Biochemist: The target is a DUF3168 domain-containing protein, with this sequence: MPRAVQRLSLAVFLGCLIDAIEQGTGTKCYDSPENRASPLYSVELQNTQPENTKTMYIDAISVWVHCISEPVRPYSNAKVLGMIQRLEQALADGFELPEPFSLYRTTFDGVQTLKKDETDEGHAIVGVTFRVCYGLRVK

The starting minibinder is: DEDEELLRFLRRRGFKDYWPLTPSQRRLLQLAWQAFREARANGNDEDARLVRDALEYFIRRFAEELRARSQ

Computed backbone of the complex, before any changes:
Amino acid sequence: MPRAVQRLSLAVFLGCLIDAIEQGTGTKCYDSPENRASPLYSVELQNTQPENTKTMYIDAISVWVHCISEPVRPYSNAKVLGMIQRLEQALADGFELPEPFSLYRTTFDGVQTLKKDETDEGHAIVGVTFRVCYGLRVK
Amino acid sequence: DEDEELLRFLRRRGFKDYWPLTPSQRRLLQLAWQAFREARANGNDEDARLVRDALEYFIRRFAEELRARSQ
């Protein structure tokens, strides 16, 4: 390749992810949960790793999605479990990225934690890895 | 004991046993089953349906994941 292939901006990626979560779940999604009313999702970038193939330049972007459910009394995990399901269904078929980038693969890494917080809100963290193609390699 | 009802529920969904699952997957199914039992005991039909739907979703997804690993 005579010139470097431009990688996708993480800020642009997170914006697209937030929009995809909101559109697919009907629940607000933020990049920071501070002073936000539940229920909500919040995205937290964990890392980015190159995973190029023979034919593609690939970035693997690992994210934690926080699912924070409305407070209920008596407490039950039902609301936060429903949030996890809706999140995974919202992301299962991928989402649009600006040209020339495309979402090559989405992998659900699993529920990292699930617990009740002090305000009787459920809090789950779902790990998701997005593999983004940012260019084709020459033959 | 309490896992027996969960195992029966799993078998009806074509998922014979949960020992091939990771510890984290098994824990999630157990937490979901507990939430389902609590919703039924409290007469909370909305939560019971919500949790049942989530449980059926997780079972299907984990089964798909197991098939992918064996290929």

Structural biologist: All the structures and outcomes we discuss are computed predictions, not experimental measurements.

Biochemist: Real talk, is the binder mutant with L28D, L50M and F58W bad news for binding?

Structural biologist: Yes, predicted binding suffers badly. Originally, L28 rests against target V111, L50 against target A78, K79 and G82, and F58 against target I84. The mutant has no reliable placement. A charge beside hydrophobic V111 could be costly, but the three effects can't be separated. The starting design remains our reference.

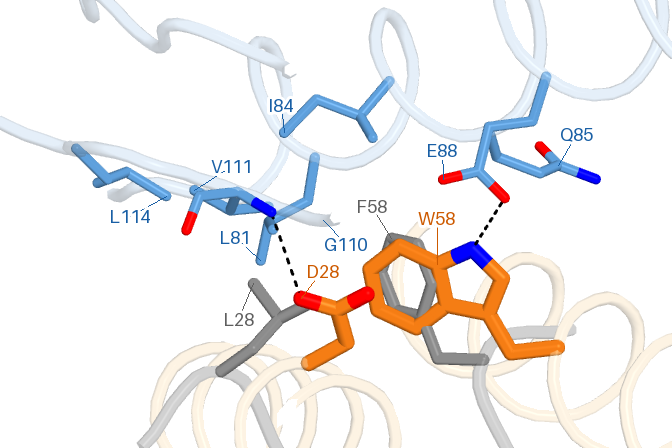
F58W and L28D are shown near target I84 and V111, with old side chains gray, new ones orange and target residues blue. Here and below, any dashes link polar atoms that lie close in one sampled model; some don't hold up in repeat predictions, and the text doesn't count them.

Biochemist: Choose one label for F58W alone: beneficial, detrimental or neutral.

Structural biologist: Beneficial, by prediction. On binder helix 3, phenylalanine contacts target I84, whereas tryptophan spans L81, I84 and Q85 and hydrogen-bonds to target E88. Its larger ring and NH donor probably suit this partly hydrophobic, partly polar patch. Nearby, binder Y57 switches its hydrogen bond from target E88 to the Q89 backbone, and binder A54 shifts from target L81 to Q85. This mutant becomes the reference.

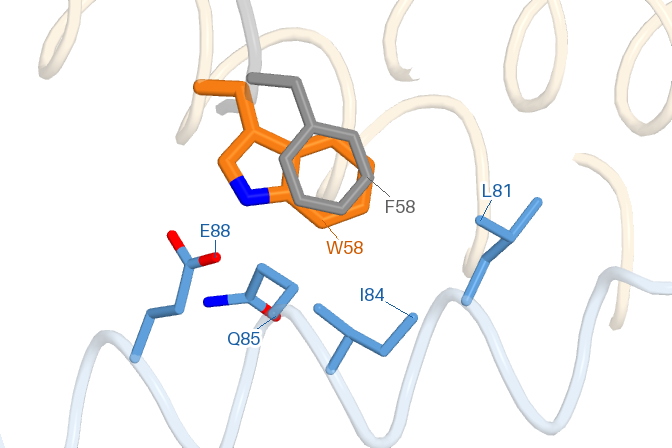
F58W is shown with target L81, I84, Q85 and E88.

Biochemist: Should R27N with Y57S go into the affinity-maturation round?

Structural biologist: No; the pair seems to undermine predicted binding. Binder position 27 has no lasting contact either way. Y57 lies along target Q85, E88 and Q89, while serine keeps only Q85 and loses the backbone hydrogen bond. It is probably too short to replace the ring.

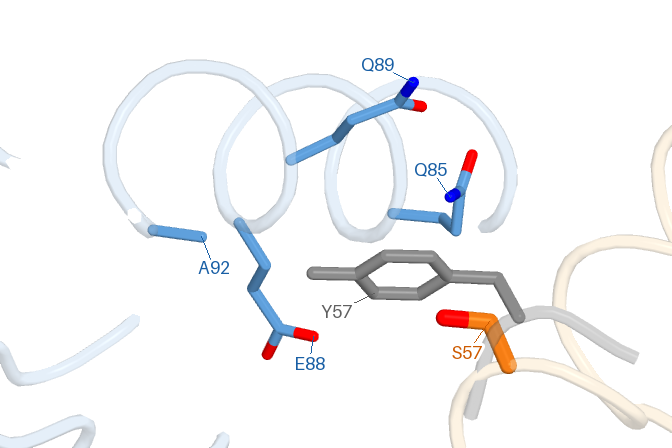
Y57S is shown with target Q85, E88, Q89 and A92.

Biochemist: Is complex formation favoured or disfavoured by L28F, D47S and L50F together?

Structural biologist: Strongly disfavoured in the model, which finds no convincing complex. In the reference, D47 touches target A78 and forms a salt bridge with K79. Serine lacks that charge, and the phenylalanines might crowd target V111 and G82, where the leucines sit. Any of these could contribute.

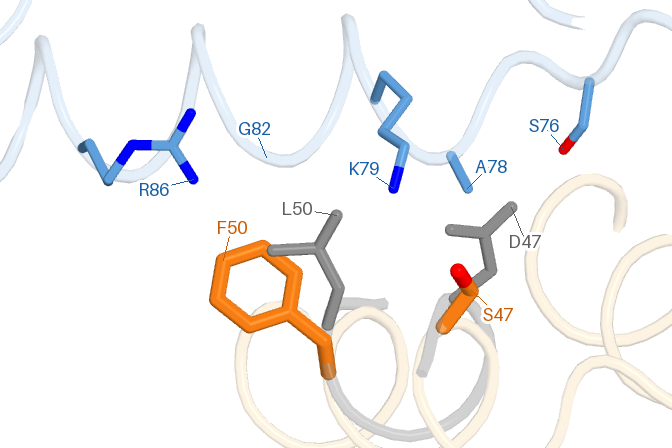
L50F and D47S are overlaid on the reference pose near target A78, K79 and G82.

Biochemist: Are L31I, D47E and R61H bad news for binding?

Structural biologist: Yes, predicted binding falls sharply. In the reference, L31 grazes target N77, L81 and L114, while D47 and R61 form salt bridges with target K79 and E88, respectively. The mutant can't be placed with confidence. A longer acid and a mostly uncharged histidine might disturb both charge pairs.

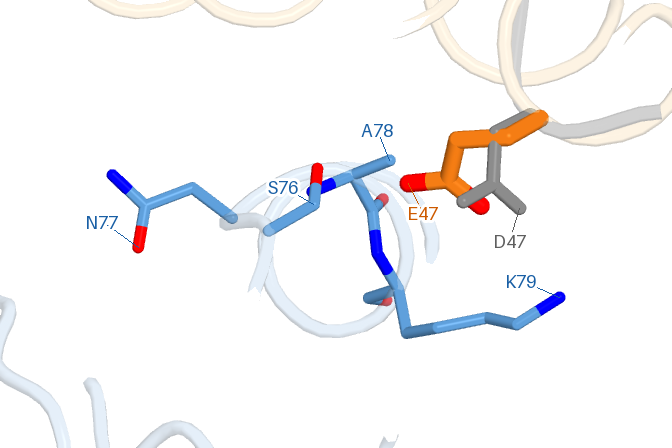
D47E is overlaid on the reference pose beside target S76, N77, A78 and K79.

Biochemist: Which label fits N42R with L50I: beneficial, detrimental or neutral?

Structural biologist: Beneficial, the prediction says. N42, on binder helix 2, has no stable contact, but arginine reaches a target loop, lying against P74 and hydrogen-bonding to the Y75 backbone. I50 only brushes target A78, K79 and G82, where leucine sits firmly against the latter two, and binder Y57 loses its backbone hydrogen bond. The loop contact plausibly outweighs those losses, though neither substitution is tested alone. Both enter the reference.

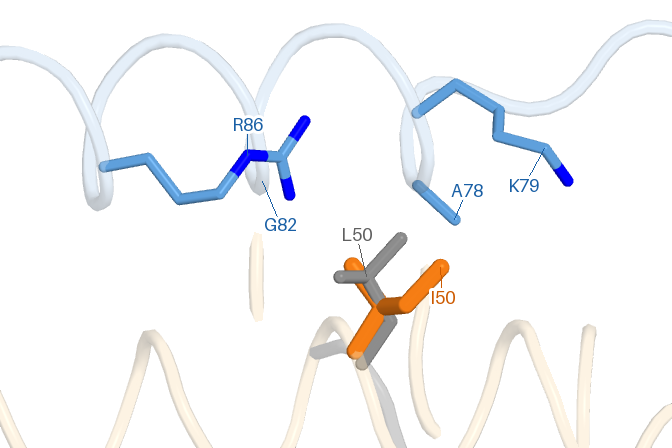
L50I is shown with target A78, K79, G82 and R86.

Biochemist: Should E2L, S24K and L31I go forward for affinity maturation?

Structural biologist: Yes; together they seem to boost predicted binding. On binder helix 2, S24 only skims target V111, whereas the longer lysine hydrogen-bonds to target Q112. Isoleucine at 31, branched nearer the backbone, turns a glancing touch on target L81 into close packing. Binder Y57 also regains its bond to the target Q89 backbone. Position 2 has no steady partner before or after, so helix 2 is the likelier source of the gain. All three join the reference.

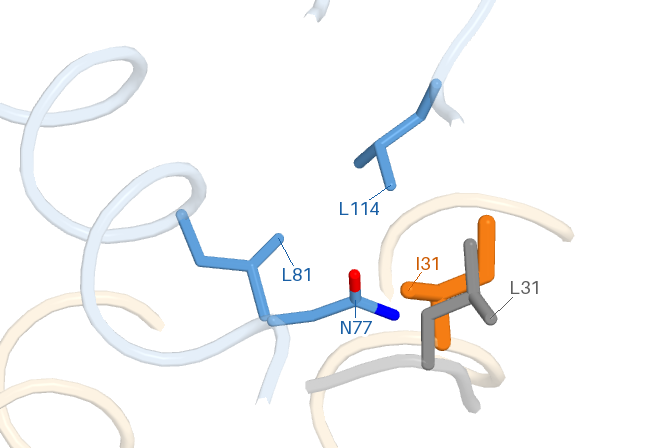
L31I is shown with target N77, L81 and L114.

Biochemist: Do A35L, A54P and Y57Q favour or disfavour the complex?

Structural biologist: They heavily disfavour it, by prediction, and no dependable pose emerges. A54 normally rests on target Q85, and proline there probably distorts binder helix 3. Glutamine also removes the Y57 ring, while leucine may be too large where A35 skims target N77, A78 and L81.

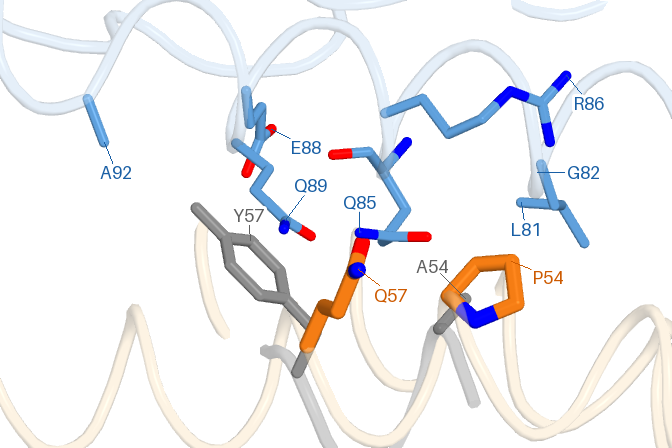
Y57Q and A54P are overlaid on the reference pose near target Q85, E88 and Q89.

Biochemist: Frankly, is E4A bad news for binding?

Structural biologist: No, it's neutral news: predicted binding is about the same. This position on binder helix 1 makes no sustained target contact as either residue, so its charge appears dispensable. The reference keeps E4.

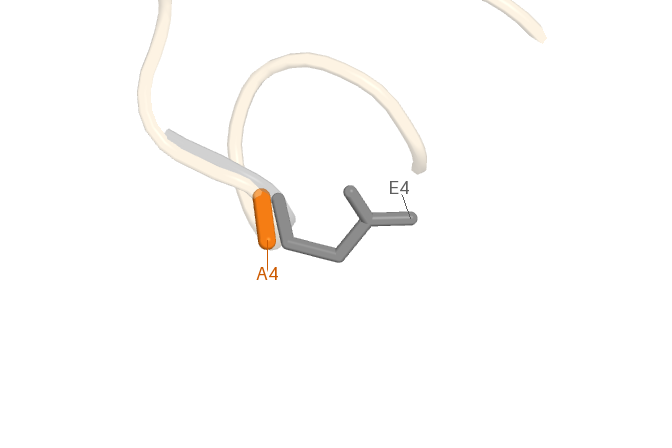
E4A is shown, with no target residue close enough to draw.

Biochemist: Choose a label for D1S with R27N: beneficial, detrimental or neutral.

Structural biologist: Neutral in the model, so neither is kept. Neither the binder's first residue nor position 27 on helix 2 holds a target contact, before or after. That points to Y57S as the cause of the earlier loss with R27N.

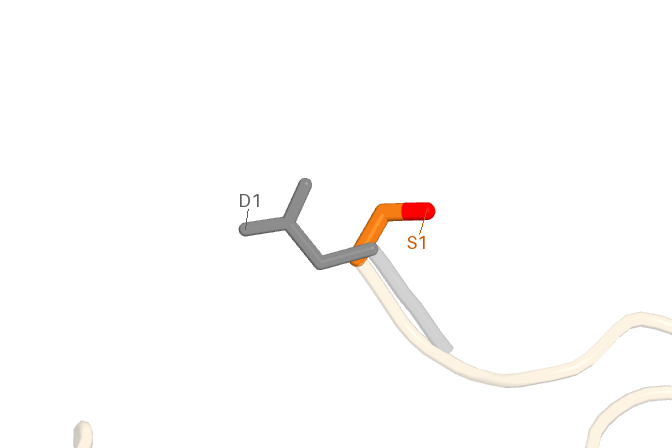
D1S is shown, with no target residue within drawing range.

Biochemist: Do D47E and Y57E belong in the affinity-maturation round?

Structural biologist: No; they are expected to undermine binding severely, and the mutant has no trustworthy placement. Glutamate at 57 replaces an aromatic ring with a negative charge near target E88, which may repel it. At 47 the charge survives, but the extra length may fit poorly against target A78 and K79.

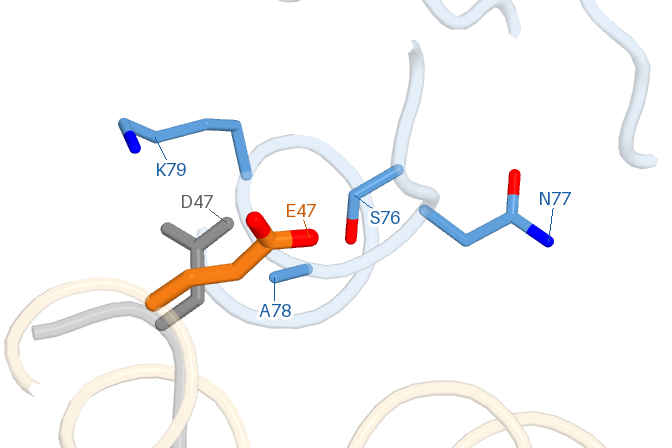
D47E is superimposed on the reference pose near target A78 and K79.

Biochemist: Is complex formation favoured or disfavoured by E46I, D47N and A54S?

Structural biologist: Disfavoured, by a large computed margin. N47 still touches target A78, but its link to target K79 changes from a salt bridge to a hydrogen bond. S54 keeps alanine's contact with target Q85, and I46 grazes target K79, where E46 has no steady partner. Losing the charge pair is a plausible cause, though it isn't isolated here.

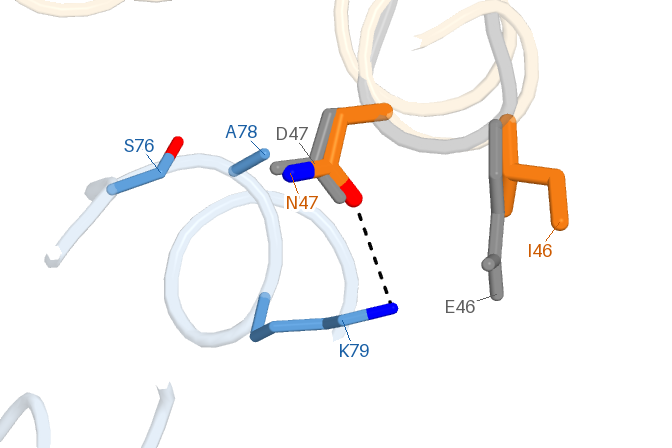
D47N and E46I are shown with target S76, A78 and K79.

Biochemist: Is D47Q by itself bad news for binding?

Structural biologist: Yes, predicted binding suffers greatly. The binder adopts a different pose, with Q47 against target Q6 and F101 instead of A78 and K79. Glutamine is both longer and uncharged. Together with the serine, asparagine and glutamate mutants, this suggests the site needs aspartate's charge and perhaps its short reach too.

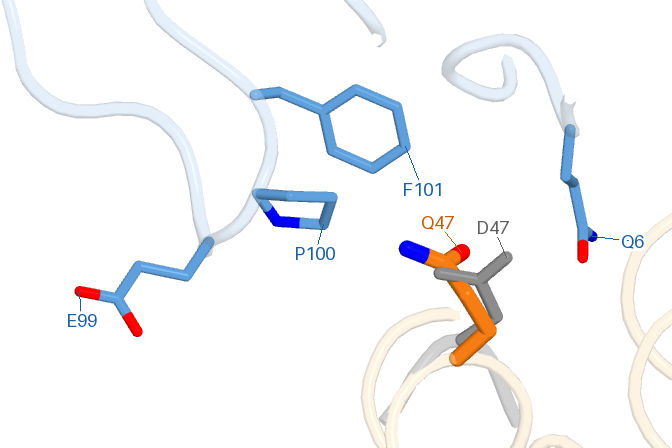
D47Q is shown near target Q6 and F101, with the reference binder laid onto the mutant's pose.

Biochemist: How would you label A35S, E46I and A54V: beneficial, detrimental or neutral?

Structural biologist: Highly detrimental, as modelled. The pose changes here too: S35 hydrogen-bonds to target T55, V54 meets target M56 and Y104, and position 46 stays unengaged. In the reference, the two alanines face the target helix carrying L81 and Q85, so larger side chains may not fit there.

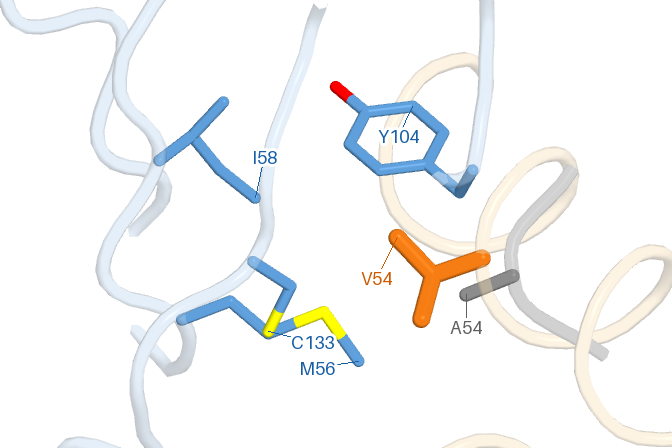
A54V is shown near target M56 and Y104, with the reference binder laid onto the mutant's pose.

Biochemist: Should A32H with R42Y go into affinity maturation?

Structural biologist: No; predicted binding is much weaker. Tyrosine keeps the contact with target P74 but loses arginine's bond to the Y75 backbone. Histidine presses on target L81, which alanine only brushes. Despite some new contacts elsewhere, binder K24 and W58 lose their hydrogen bonds and binder L28 leaves target V111. Added bulk at 32 may be nudging helix 2 out of place.

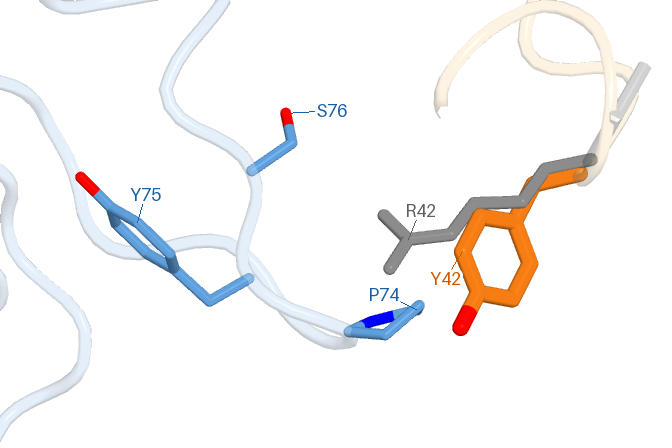
R42Y is shown with target P74, Y75 and S76.

Biochemist: Does R67E favour or disfavour the complex?

Structural biologist: Neither; predicted formation is essentially unaffected. This position, late in binder helix 3, has no persistent target contact with either charge, which probably explains the tolerance. The reference keeps R67.

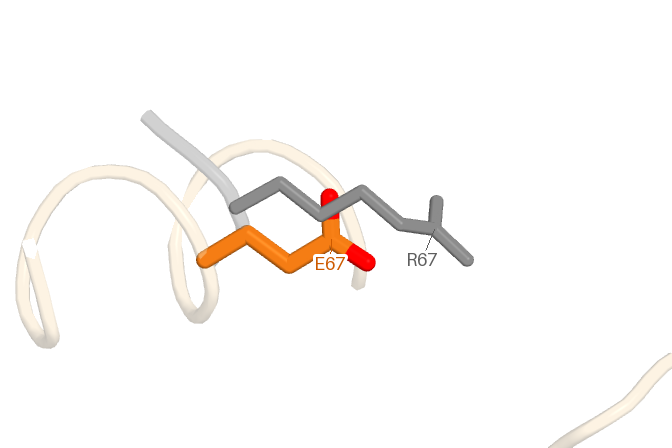
R67E is shown, with no target residue near enough to include.

Biochemist: Real talk, are A32M and V51A bad news for binding?

Structural biologist: Yes, computed binding drops steeply. Methionine packs more closely on target L81, but trimming V51 removes its contact with target A78. Binder A54 and W58 both lose target Q85, and binder Y57 loses its backbone hydrogen bond. Adding bulk on one helix while removing it from the other may tilt the binder, and a new salt bridge from binder E46 to target K79 doesn't compensate.

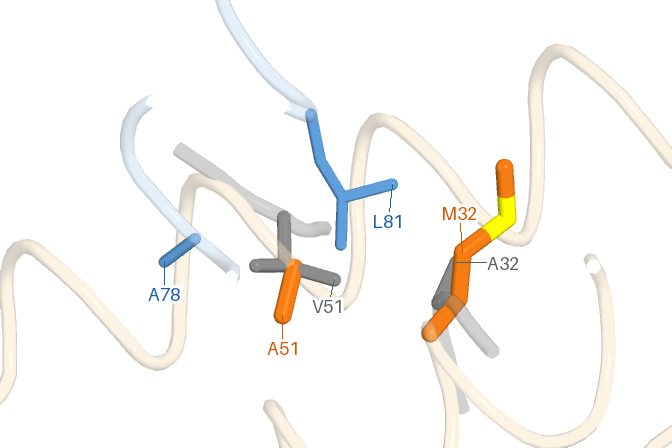
A32M and V51A are shown with target A78 and L81.

Biochemist: Pick a label for I31T with A35W: beneficial, detrimental or neutral.

Structural biologist: Severely detrimental, by prediction, with no credible bound arrangement. Threonine offers target L81 less hydrophobic surface than isoleucine, and tryptophan may collide with target N77, A78 or L81, which A35 just reaches. Without a pose, both explanations are tentative.

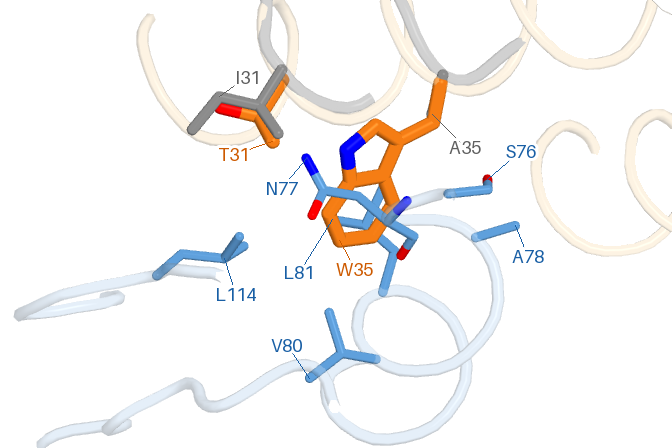
A35W and I31T are overlaid on the reference pose near target N77, A78 and L81.

Biochemist: Which design comes out best overall?

Structural biologist: The one carrying E2L, S24K, L31I, N42R, L50I and F58W. Its interface is confidently modelled, and its predicted binding is far better than the starting design's. Its sequence is: DLDEELLRFLRRRGFKDYWPLTPKQRRLLQIAWQAFREARARGNDEDARIVRDALEYWIRRFAEELRARSQ

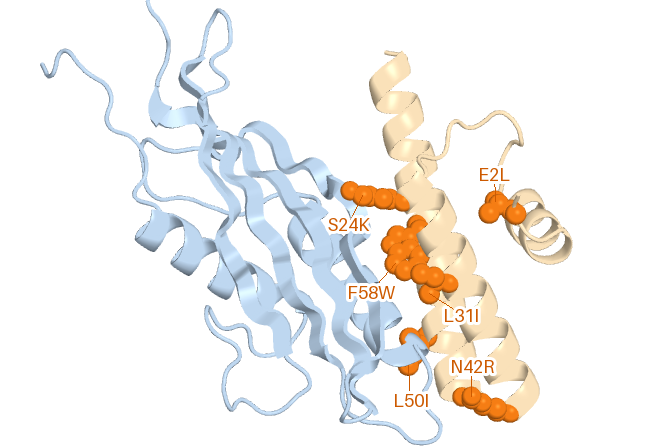
The whole final complex is shown with the target pale blue, the binder pale orange and the side chains that differ from the start as orange spheres.

Biochemist: So what does this target want from a binder?

Structural biologist: The predictions favour two binder helices covering the target helix from A78 to Q89. On helix 3, they favour a short acid, D47, paired with target K79, and large aromatics that can hydrogen-bond: W58 across target L81, I84 and Q85, bonded to E88, and Y57 reaching the target Q89 backbone. Binder V51 and A54 fit compactly against target A78 and Q85.

On helix 2, they favour aliphatic L28 and I31 against target V111 and L81, flanked by long hydrogen-bond donors, K24 for target Q112 and R42 for the target Y75 backbone. Of these interface positions, only 47 and 58 are tested singly, so the rest is less certain.

The predictions argue against replacing binder D47 or removing the Y57 ring and, more tentatively, against enlarging the alanines at 32, 35 and 54, shrinking V51 or putting proline in helix 3. Substitutions away from the interface, at binder positions 1, 4, 27 and 67, make little predicted difference.